Designing a minibinder against an ImmA/IrrE family metallo-endopeptidase

The chemical problem at this site was to cover a surface where aliphatic and aromatic side chains lay among charged groups, histidines and the exposed backbone of a β-strand. Burying nonpolar surface is generally favorable, but a polar group that loses its water usually needs a new partner. The target was the ImmA/IrrE family metallo-endopeptidase from Alicyclobacillus sendaiensis, and the binder was a 70-residue miniprotein.

Target sequence: MLGHFINHVETFFKDMGVSSPRELDFKALAASNSAKLLYVPRKSHAITICRNDGSIEHICVVNSKEKQDVQRVHASREIAHTFLHAGSQTKMVDIFRVFQEPQVIQLAGHIFAPSFLLREYFKWISPCSDDCVEFLANEFCVTREAMRQRINDFLLRTFF

Starting binder sequence: MTILARVTFGDDSIEVIIHIPKDDEVVKDLKSEVKKFVLEYFEYLPSITEEEREKFLKYGLKIEILAKRN

In silico complex, binder last:
């Protein structure tokens, strides 16, 4: 269930003492799930490999040619793929059929802009204000489009 | 796009899930794309054993696409 992975990500950052967007350590999060996060001049992608002994290994590649805000969106989405493809006891075919791209995008939002950090910002800036998306996109160093999706998801889960 | 594939080299095989972000280019040959990404894996991961590398060089890679999702 997606909620399990969301709780894992949020708890991981809380347990590390994260109190600001700059403290979000994507390499540490990836490593907690046996994933390497690489920044190289290649198209962003993720690969998950399951060996015959059931061991699972992940590589997240983020295109180092992109601007930093795009890189952070790509990193969070590729890491989200590895969480949803994890589980040494689960067959890849079953995992592949259960989780889809909207669920990946939702989990990635919790990676680059966790709810516990957004709640602190929303104490003094309205999520409905015209400037909120631009301000938070800059604070979290992600694209406007990604932050808009994240804020909409946060509001949907909080108020509806 | 996400692809589930089986990659065979000699008498060994692995299963891979590959996520490729949407691109303006049309993907003409899924097996070739999977092969490209698998070769990049071998390049970047120190976990590739010398035995696995030798099997790859000796037998090459055979790709079987098991599923595809947009």
């Amino acid at each position: 269930m997606l909620g399990h992975f969301i709780n894992h990500v949020e708890t991981f950052f809380k347990d590390m003492g994260v109190s600001s967007p700059r403290e979000l350590d994507f390499k540490a999060l990836a490593a907690s799930n046996s994933a390497k996060l690489l920044y190289v001049p290649r198209k962003s992608h993720a690969i998950t490999i399951c060996r015959n002994d059931g061991s699972i290994e992940h590589i997240c590649v983020v295109n180092s040619k992109e601007k930093q805000d795009v890189q952070r969106v790509h990193a969070s989405r590729e890491i989200a793929h590895t969480f949803l493809h994890a589980g040494s006891q689960t067959k890849m075919v079953d995992i592949f059929r259960v989780f889809q791209e909207p669920q990946v995008i939702q989990l990635a939002g919790h990676i680059f802009a966790p709810s516990f950090l957004l709640r602190e910002y929303f104490k003094w800036i309205s999520p409905c204000s015209d400037d909120c998306v631009e301000f938070l996109a800059n604070e979290f160093c992600v694209t406007r489009e990604a932050m808009r999706q994240r804020i909409n998801d946060f509001l949907l889960r909080t108020f509806f | 796009m996400t692809i589930l594939a089986r990659v065979t080299f000699g008498d060994d095989s692995i299963e891979v899930i590959i996520h490729i972000p949407k691109d303006d280019e049309v993907v003409k040959d899924l097996k070739s794309e999977v092969k490209k990404f698998v070769l990049e894996y071998f390049e970047y991961l120190p976990s590739i054993t010398e035995e696995e590398r030798e099997k790859f060089l000796k037998y090459g890679l055979k790709i079987e696409i098991l599923a595809k999702r947009n």

All structures and binding outcomes here came from computational predictions of the complex, and none was measured.

In the starting model, the binder's second strand paired with the target backbone at Ala46, Thr48 and Cys50. Its first and third strands met target Phe96, while the loop after its first helix lay near target Lys36, Arg42 and Ile59. Each trial made one mutation in the template, meaning the best design up to that point. Mutation names always refer to the binder.

1. What p.Val16Ser produced was weaker predicted binding. Binder Val16, in the second strand, had rested against target Ile47 and Ile49, whereas serine only grazed those residues and target Thr48 and Met92. Binder Ile14 also lost its packing against target Arg51. A small hydroxyl side chain was probably a poor cover for this nonpolar patch, and the template kept valine.

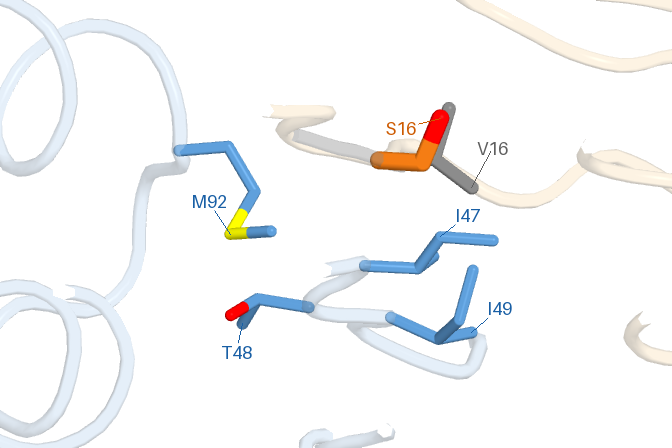
The p.Val16Ser site, with the old side chain in gray, the new one in orange, and target Ile47, Thr48, Ile49 and Met92 in blue. Each close-up shows one of several predicted models, with close polar atoms joined by dashes; the text counts only contacts that most of the models share.

2. With p.Lys68Val in the binder, predicted binding stayed put. This third-strand position made only glancing contact with target Phe96, whether it held lysine or valine. Its charge and shape apparently mattered little to the interface, and the mutation was not carried forward.

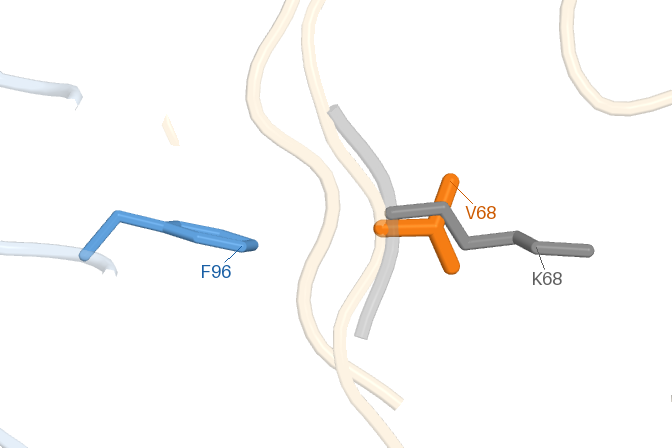
The p.Lys68Val site with target Phe96.

3. For p.Glu15Gln, computed binding persisted unchanged relative to the template. Both residues hydrogen-bonded from the second strand to target Cys50, backbone to backbone, which required no side-chain charge. Glutamine added contact with target Gln89, while binder Tyr44 lost its hold on target Arg42 and binder Leu45 on target Lys36. Glutamate stayed.

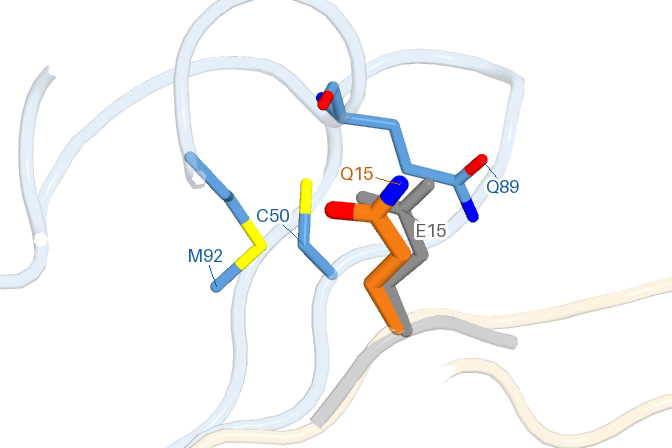
The p.Glu15Gln site with target Cys50, Gln89 and Met92.

4. Against the template, p.Glu52Gly lost on predicted binding. Glu52, in the binder's second helix, had formed a salt bridge with target Arg51, and glycine made no lasting contact. Binder Leu45 also came away from target Lys36. The missing charge, the missing bulk or glycine's tendency to loosen helices could each have been responsible, and this trial alone could not separate them. The mutation was dropped.

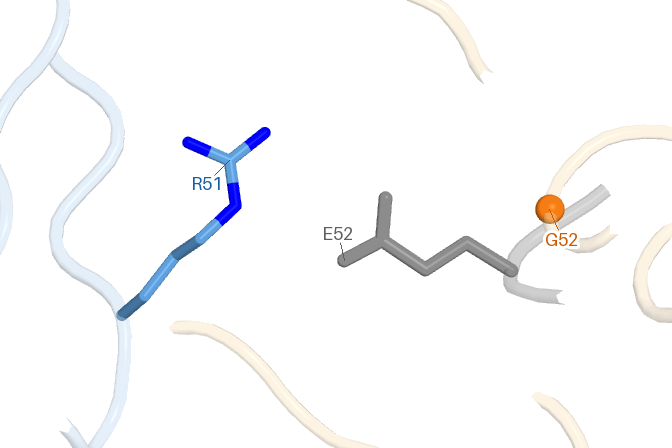
The p.Glu52Gly site with target Arg51.

5. Swapped into the template, p.Ile14Thr impaired modelled binding. The second-strand isoleucine had lain against target Ile49 and Arg51. Threonine exchanged that packing for a hydrogen bond to the backbone of target Cys50, and binder Ile17 picked up target Ile95. Since both residues are β-branched and suit strands, lost nonpolar surface seemed the likeliest cause. Isoleucine was retained.

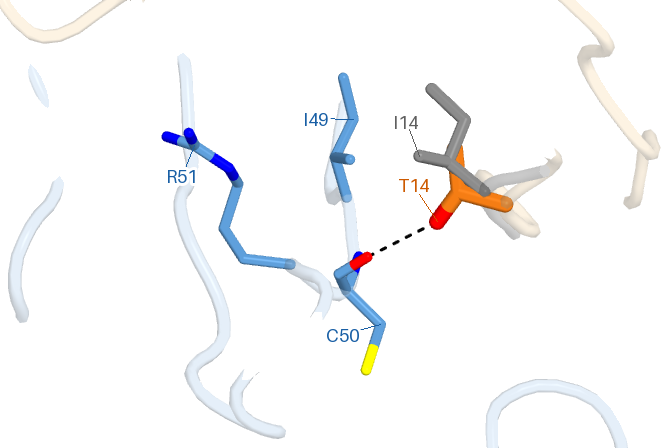
The p.Ile14Thr site with target Ile49, Cys50 and Arg51.

6. The result of p.Leu61Pro was unaltered predicted binding. Neither residue made a persistent target contact from this binder loop, which apparently accommodated proline's restricted backbone. Binder Tyr44 lost its packing against target Arg42 at no evident cost. The template remained as it was.

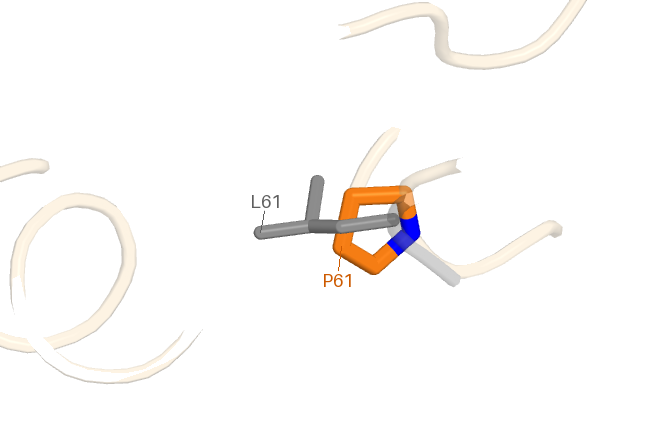
The p.Leu61Pro site, with no target residue near enough to be drawn.

7. When p.Glu52Met was made, computed binding held level. Methionine only brushed target Arg51, so the salt bridge was gone, and binder Tyr44 traded its contacts with target Arg42 for a backbone hydrogen bond to target Lys36. Set beside trial 4, this suggested that the charge was dispensable and that glycine had suffered from its lack of a side chain or its poor helix propensity. The template kept glutamate.

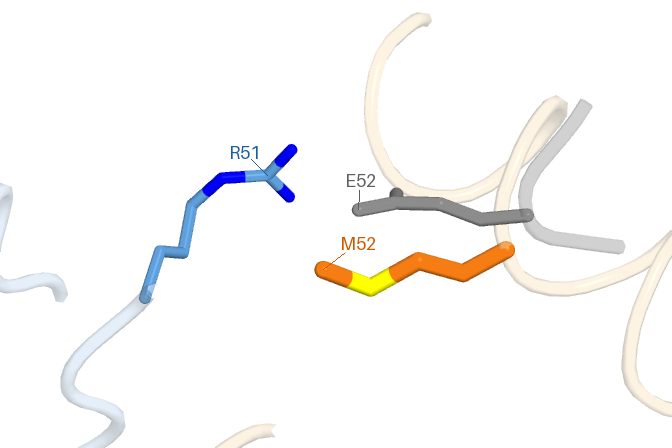
The p.Glu52Met site with target Arg51.

8. Compared with the template, p.Phe37Trp roughly tied on predicted binding. Either aromatic ring, projecting from the binder's first helix, leaned on target His45. The larger indole found no further packing partner, and binder Tyr44 lost its contacts with target Leu38 and Arg42. Phenylalanine remained.

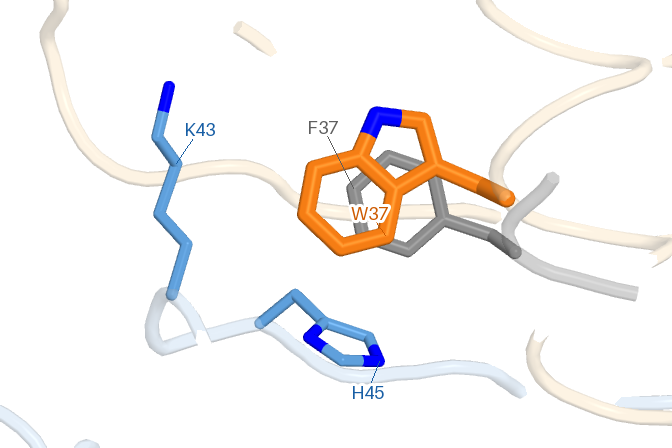
The p.Phe37Trp site with target Lys43 and His45.

9. Placed in the template, p.Arg69Met did not appreciably alter modelled binding. The third-strand arginine had hydrogen-bonded to the backbone of target Phe96 and Phe99 and rested against Phe96. Methionine merely skimmed target Arg97, and binder Tyr44 lost packing with target Arg42. The contacts did not explain the tie, although exposed hydrogen bonds often yield little because water competes for them. Arginine stayed.

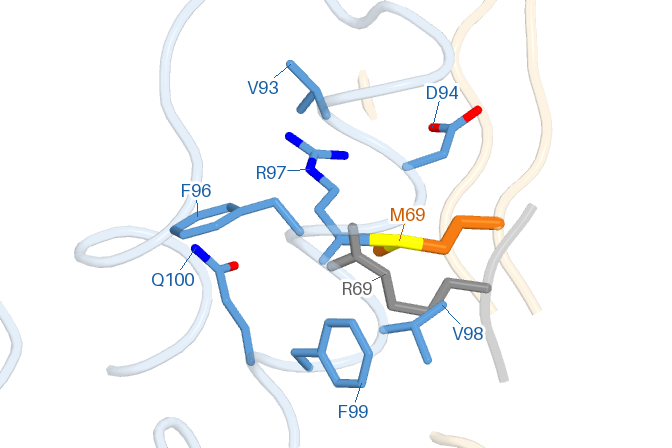
The p.Arg69Met site with nearby target residues, including Phe96, Arg97, Phe99 and Gln100.

10. For p.Leu4Lys, predicted binding remained about that of the template. Leucine in the first strand had touched target Met92, Val93 and Phe96. Lysine kept only Phe96, and binder Ile17 also parted from target Met92. Lysine's methylene chain may have stood in for enough of the leucine, but the mutation was not adopted.

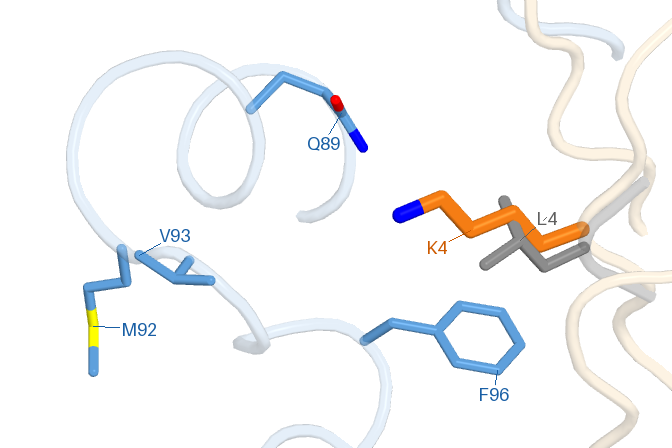
The p.Leu4Lys site with target Gln89, Met92, Val93 and Phe96.

11. What p.Thr2Trp gave was weaker computed binding. Threonine in the first strand had contacted target Phe96, and tryptophan reached target His81, His85 and Phe99 as well. Elsewhere, binder Ile17 gained target Ile95, but binder Val16 lost target Ile47, and binder Tyr41 exchanged target Ile49 and Glu57 for His45 and Val61. The bulky ring may have gained its local contacts by disturbing the fit along the paired strands. It was discarded.

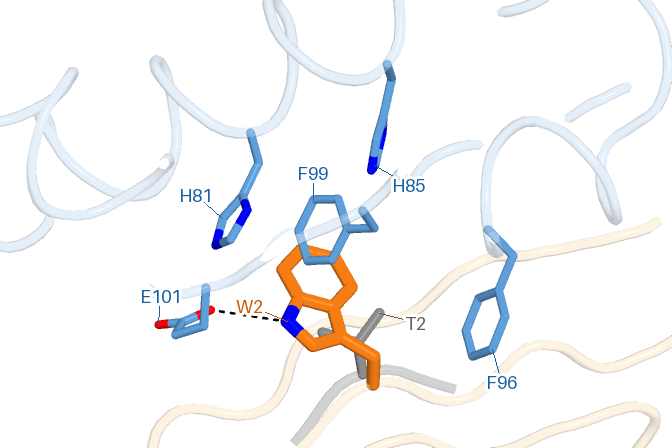
The p.Thr2Trp site with target His81, His85, Phe96, Phe99 and Glu101.

12. With p.Ile3Gln in the binder, predicted binding went down. Both side chains were only marginally in contact with target Phe96, so local contacts did not explain the result. Farther off, binder Val16 and Leu45 lost packing with target Ile47 and Lys36, respectively, and binder Tyr44 lost its hydrogen bond to target Arg42. The first-strand isoleucine possibly supported the binder's own fold, and it was kept.

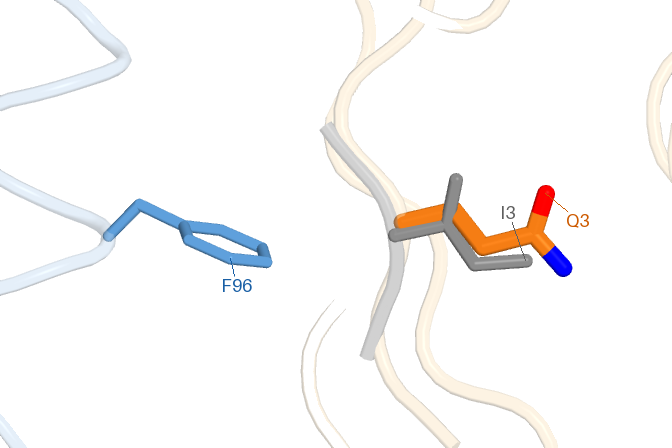
The p.Ile3Gln site with target Phe96.

13. For p.Glu43Arg, modelled binding was essentially unchanged from the template. Reversing the charge at this loop position removed a salt bridge with target Arg42, and arginine found no stable partner. Binder Tyr44 also let go of target Leu38 and Arg42. This particular ion pair apparently contributed little, and the template was left alone.

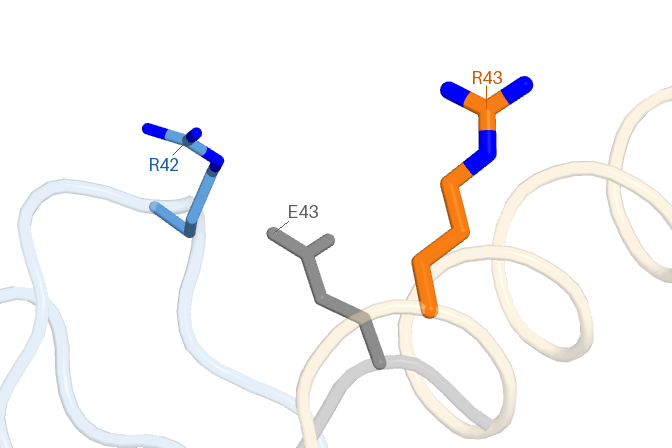
The p.Glu43Arg site with target Arg42.

14. Against the template, p.Val16Asn came out behind on predicted binding. Asparagine maintained contact with target Ile47 but not Ile49. Binder Ile17 gained target Ile95, and binder Tyr44 swapped packing against target Arg42 for a backbone hydrogen bond to target Lys36. As with serine, a polar group seemed ill suited to the target's isoleucines, and valine stayed.

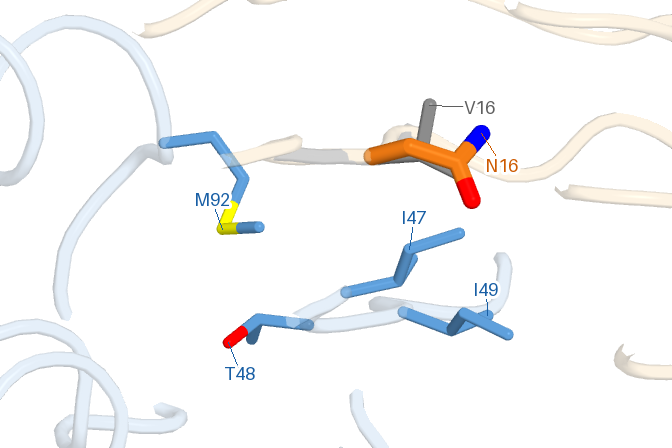
The p.Val16Asn site with target Ile47, Thr48, Ile49 and Met92.

15. Introduced into the template, p.Ser13Thr left computed binding where it was. This second-strand position kept its backbone hydrogen bond to target Asn52, and no other contacts changed. The added methyl group appeared neither to help nor to obstruct, and serine was retained.

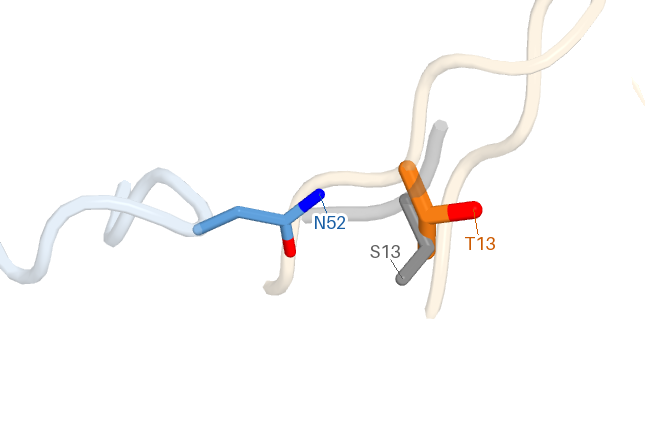
The p.Ser13Thr site with target Asn52.

16. What p.Leu45Phe produced was tighter predicted binding. The loop leucine had contacted target Lys36 and Ile59, whereas phenylalanine spread across target Ile47, Ile49, Glu57, His58 and Ile59. Binder Tyr41 shifted from target Ile49 and Glu57 toward Leu38, His45 and Val61, and binder Ile14 lost target Arg51. The larger ring plausibly covered the isoleucine cluster more fully. This design became the template.

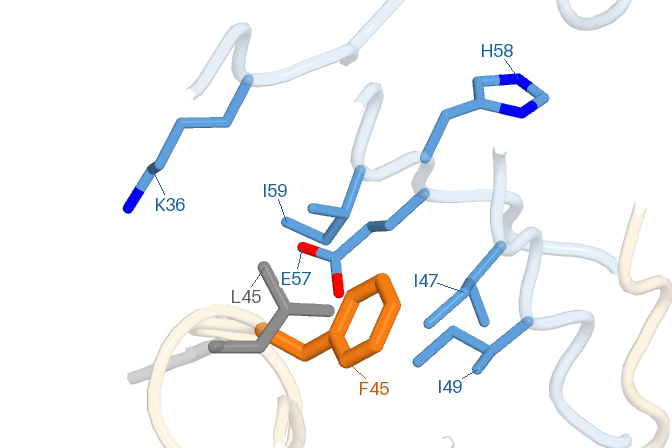
The p.Leu45Phe site with target Lys36, Ile47, Ile49, Glu57, His58 and Ile59.

17. When p.Glu40Thr was made in the new template, predicted binding stayed put. The loop's glutamate gave up its salt bridge with target Arg42, and threonine instead nestled against target Arg42 and His45. Among other shifts, binder His19 switched a hydrogen bond from target His81 to Glu101, and binder Glu25 lost a salt bridge with target Lys43. Gains and losses may have cancelled, and the mutation was not kept.

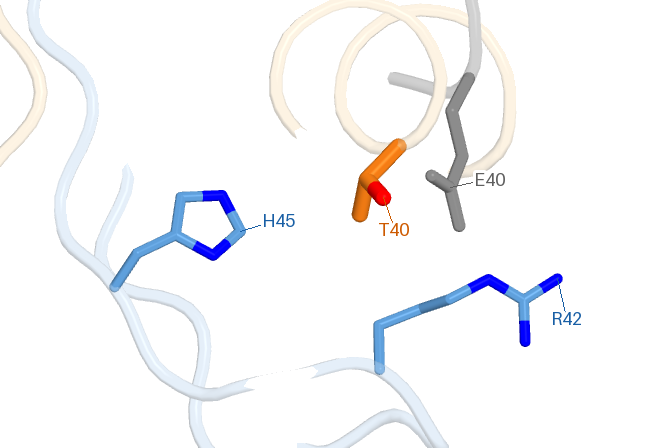
The p.Glu40Thr site with target Arg42 and His45.

18. For p.Tyr41Asp, modelled binding improved relative to the template. The loop tyrosine had lain against target Leu38, His45 and Val61, while aspartate formed a salt bridge with target Arg42. Binder Thr2 and Asp12 gained hydrogen bonds to target Glu101 and Asn52, respectively, and binder Ile14 regained target Arg51. Binder His19 lost its hydrogen bond to target Glu78, and binder Tyr44 left target Leu38 and Ile59. The benefit could have come from the ion pair, from the binder settling differently without the ring, or both. The mutation joined Phe45 in the template.

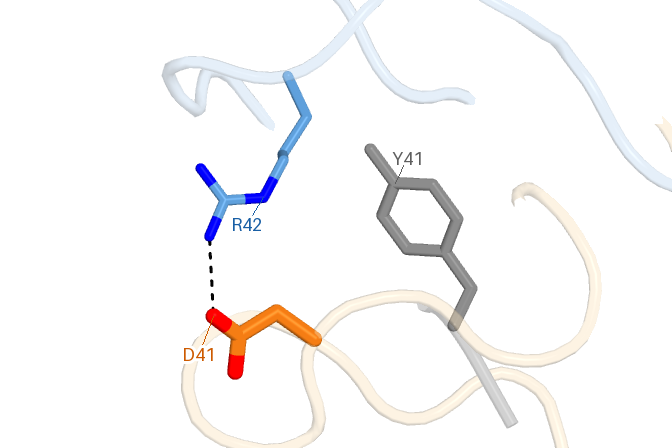
The p.Tyr41Asp site with target Arg42, the old binder laid onto the new pose.

19. Against that template, p.Ile18Met lost on predicted binding. Both second-strand residues touched target Ile47, but binder Val16, Thr2 and Pro21 lost contacts with target Ile49, Glu101 and His74, respectively. New contacts, including a salt bridge from binder Asp23 to target Lys43, did not compensate. Flexible methionine may have held the strand less firmly than β-branched isoleucine, and it was rejected.

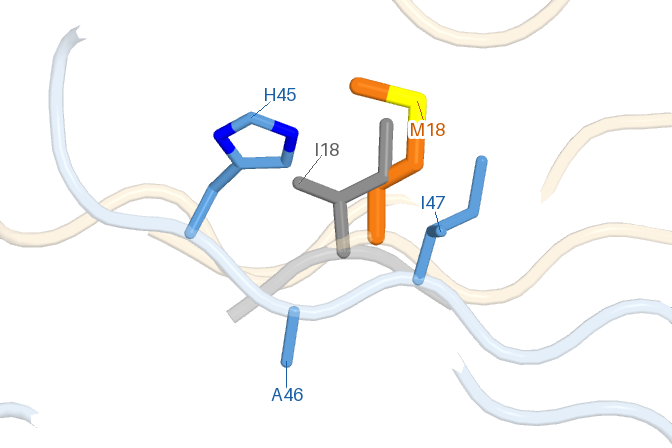
The p.Ile18Met site with target His45, Ala46 and Ile47.

The best design overall carried p.Leu45Phe and p.Tyr41Asp. Its predicted binding was far better than that of the starting design, and its interface was modelled with confidence.

Final binder sequence: MTILARVTFGDDSIEVIIHIPKDDEVVKDLKSEVKKFVLEDFEYFPSITEEEREKFLKYGLKIEILAKRN

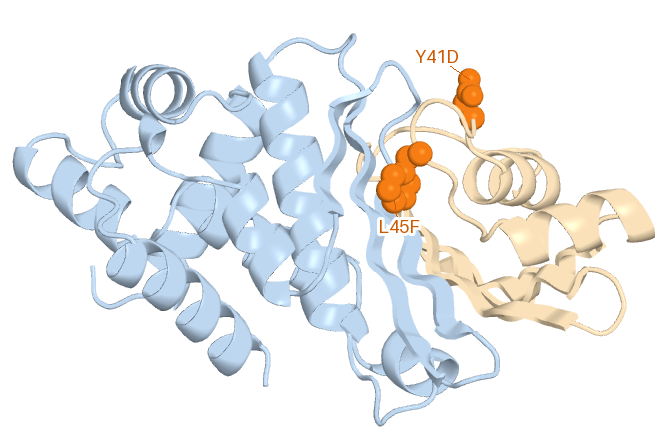
The whole final complex, with the target in pale blue, the binder in pale orange and the side chains that differ from the start as orange spheres.

The predictions favored a binder whose second strand paired with the target backbone through positions 15, 17 and 19 and presented branched, nonpolar side chains at positions 14, 16 and 18 to target Ile47 and Ile49. In the loop after the first helix, they favored phenylalanine at binder position 45 and aspartate at 41, facing target Arg42. These choices may have been linked, since aspartate was tried only with Phe45 present, and in the final model that ring lay against target Lys36, Leu38 and Ile59.

The models were more permissive about the individual salt bridges from binder positions 40, 43 and 52, and about the replacements tried at binder positions 4, 68 and 69 near target Phe96. The things to avoid in the binder, as far as the predictions went, were polar residues at 14 or 16, methionine at 18, tryptophan at 2, glutamine at 3 and glycine in the helix at 52.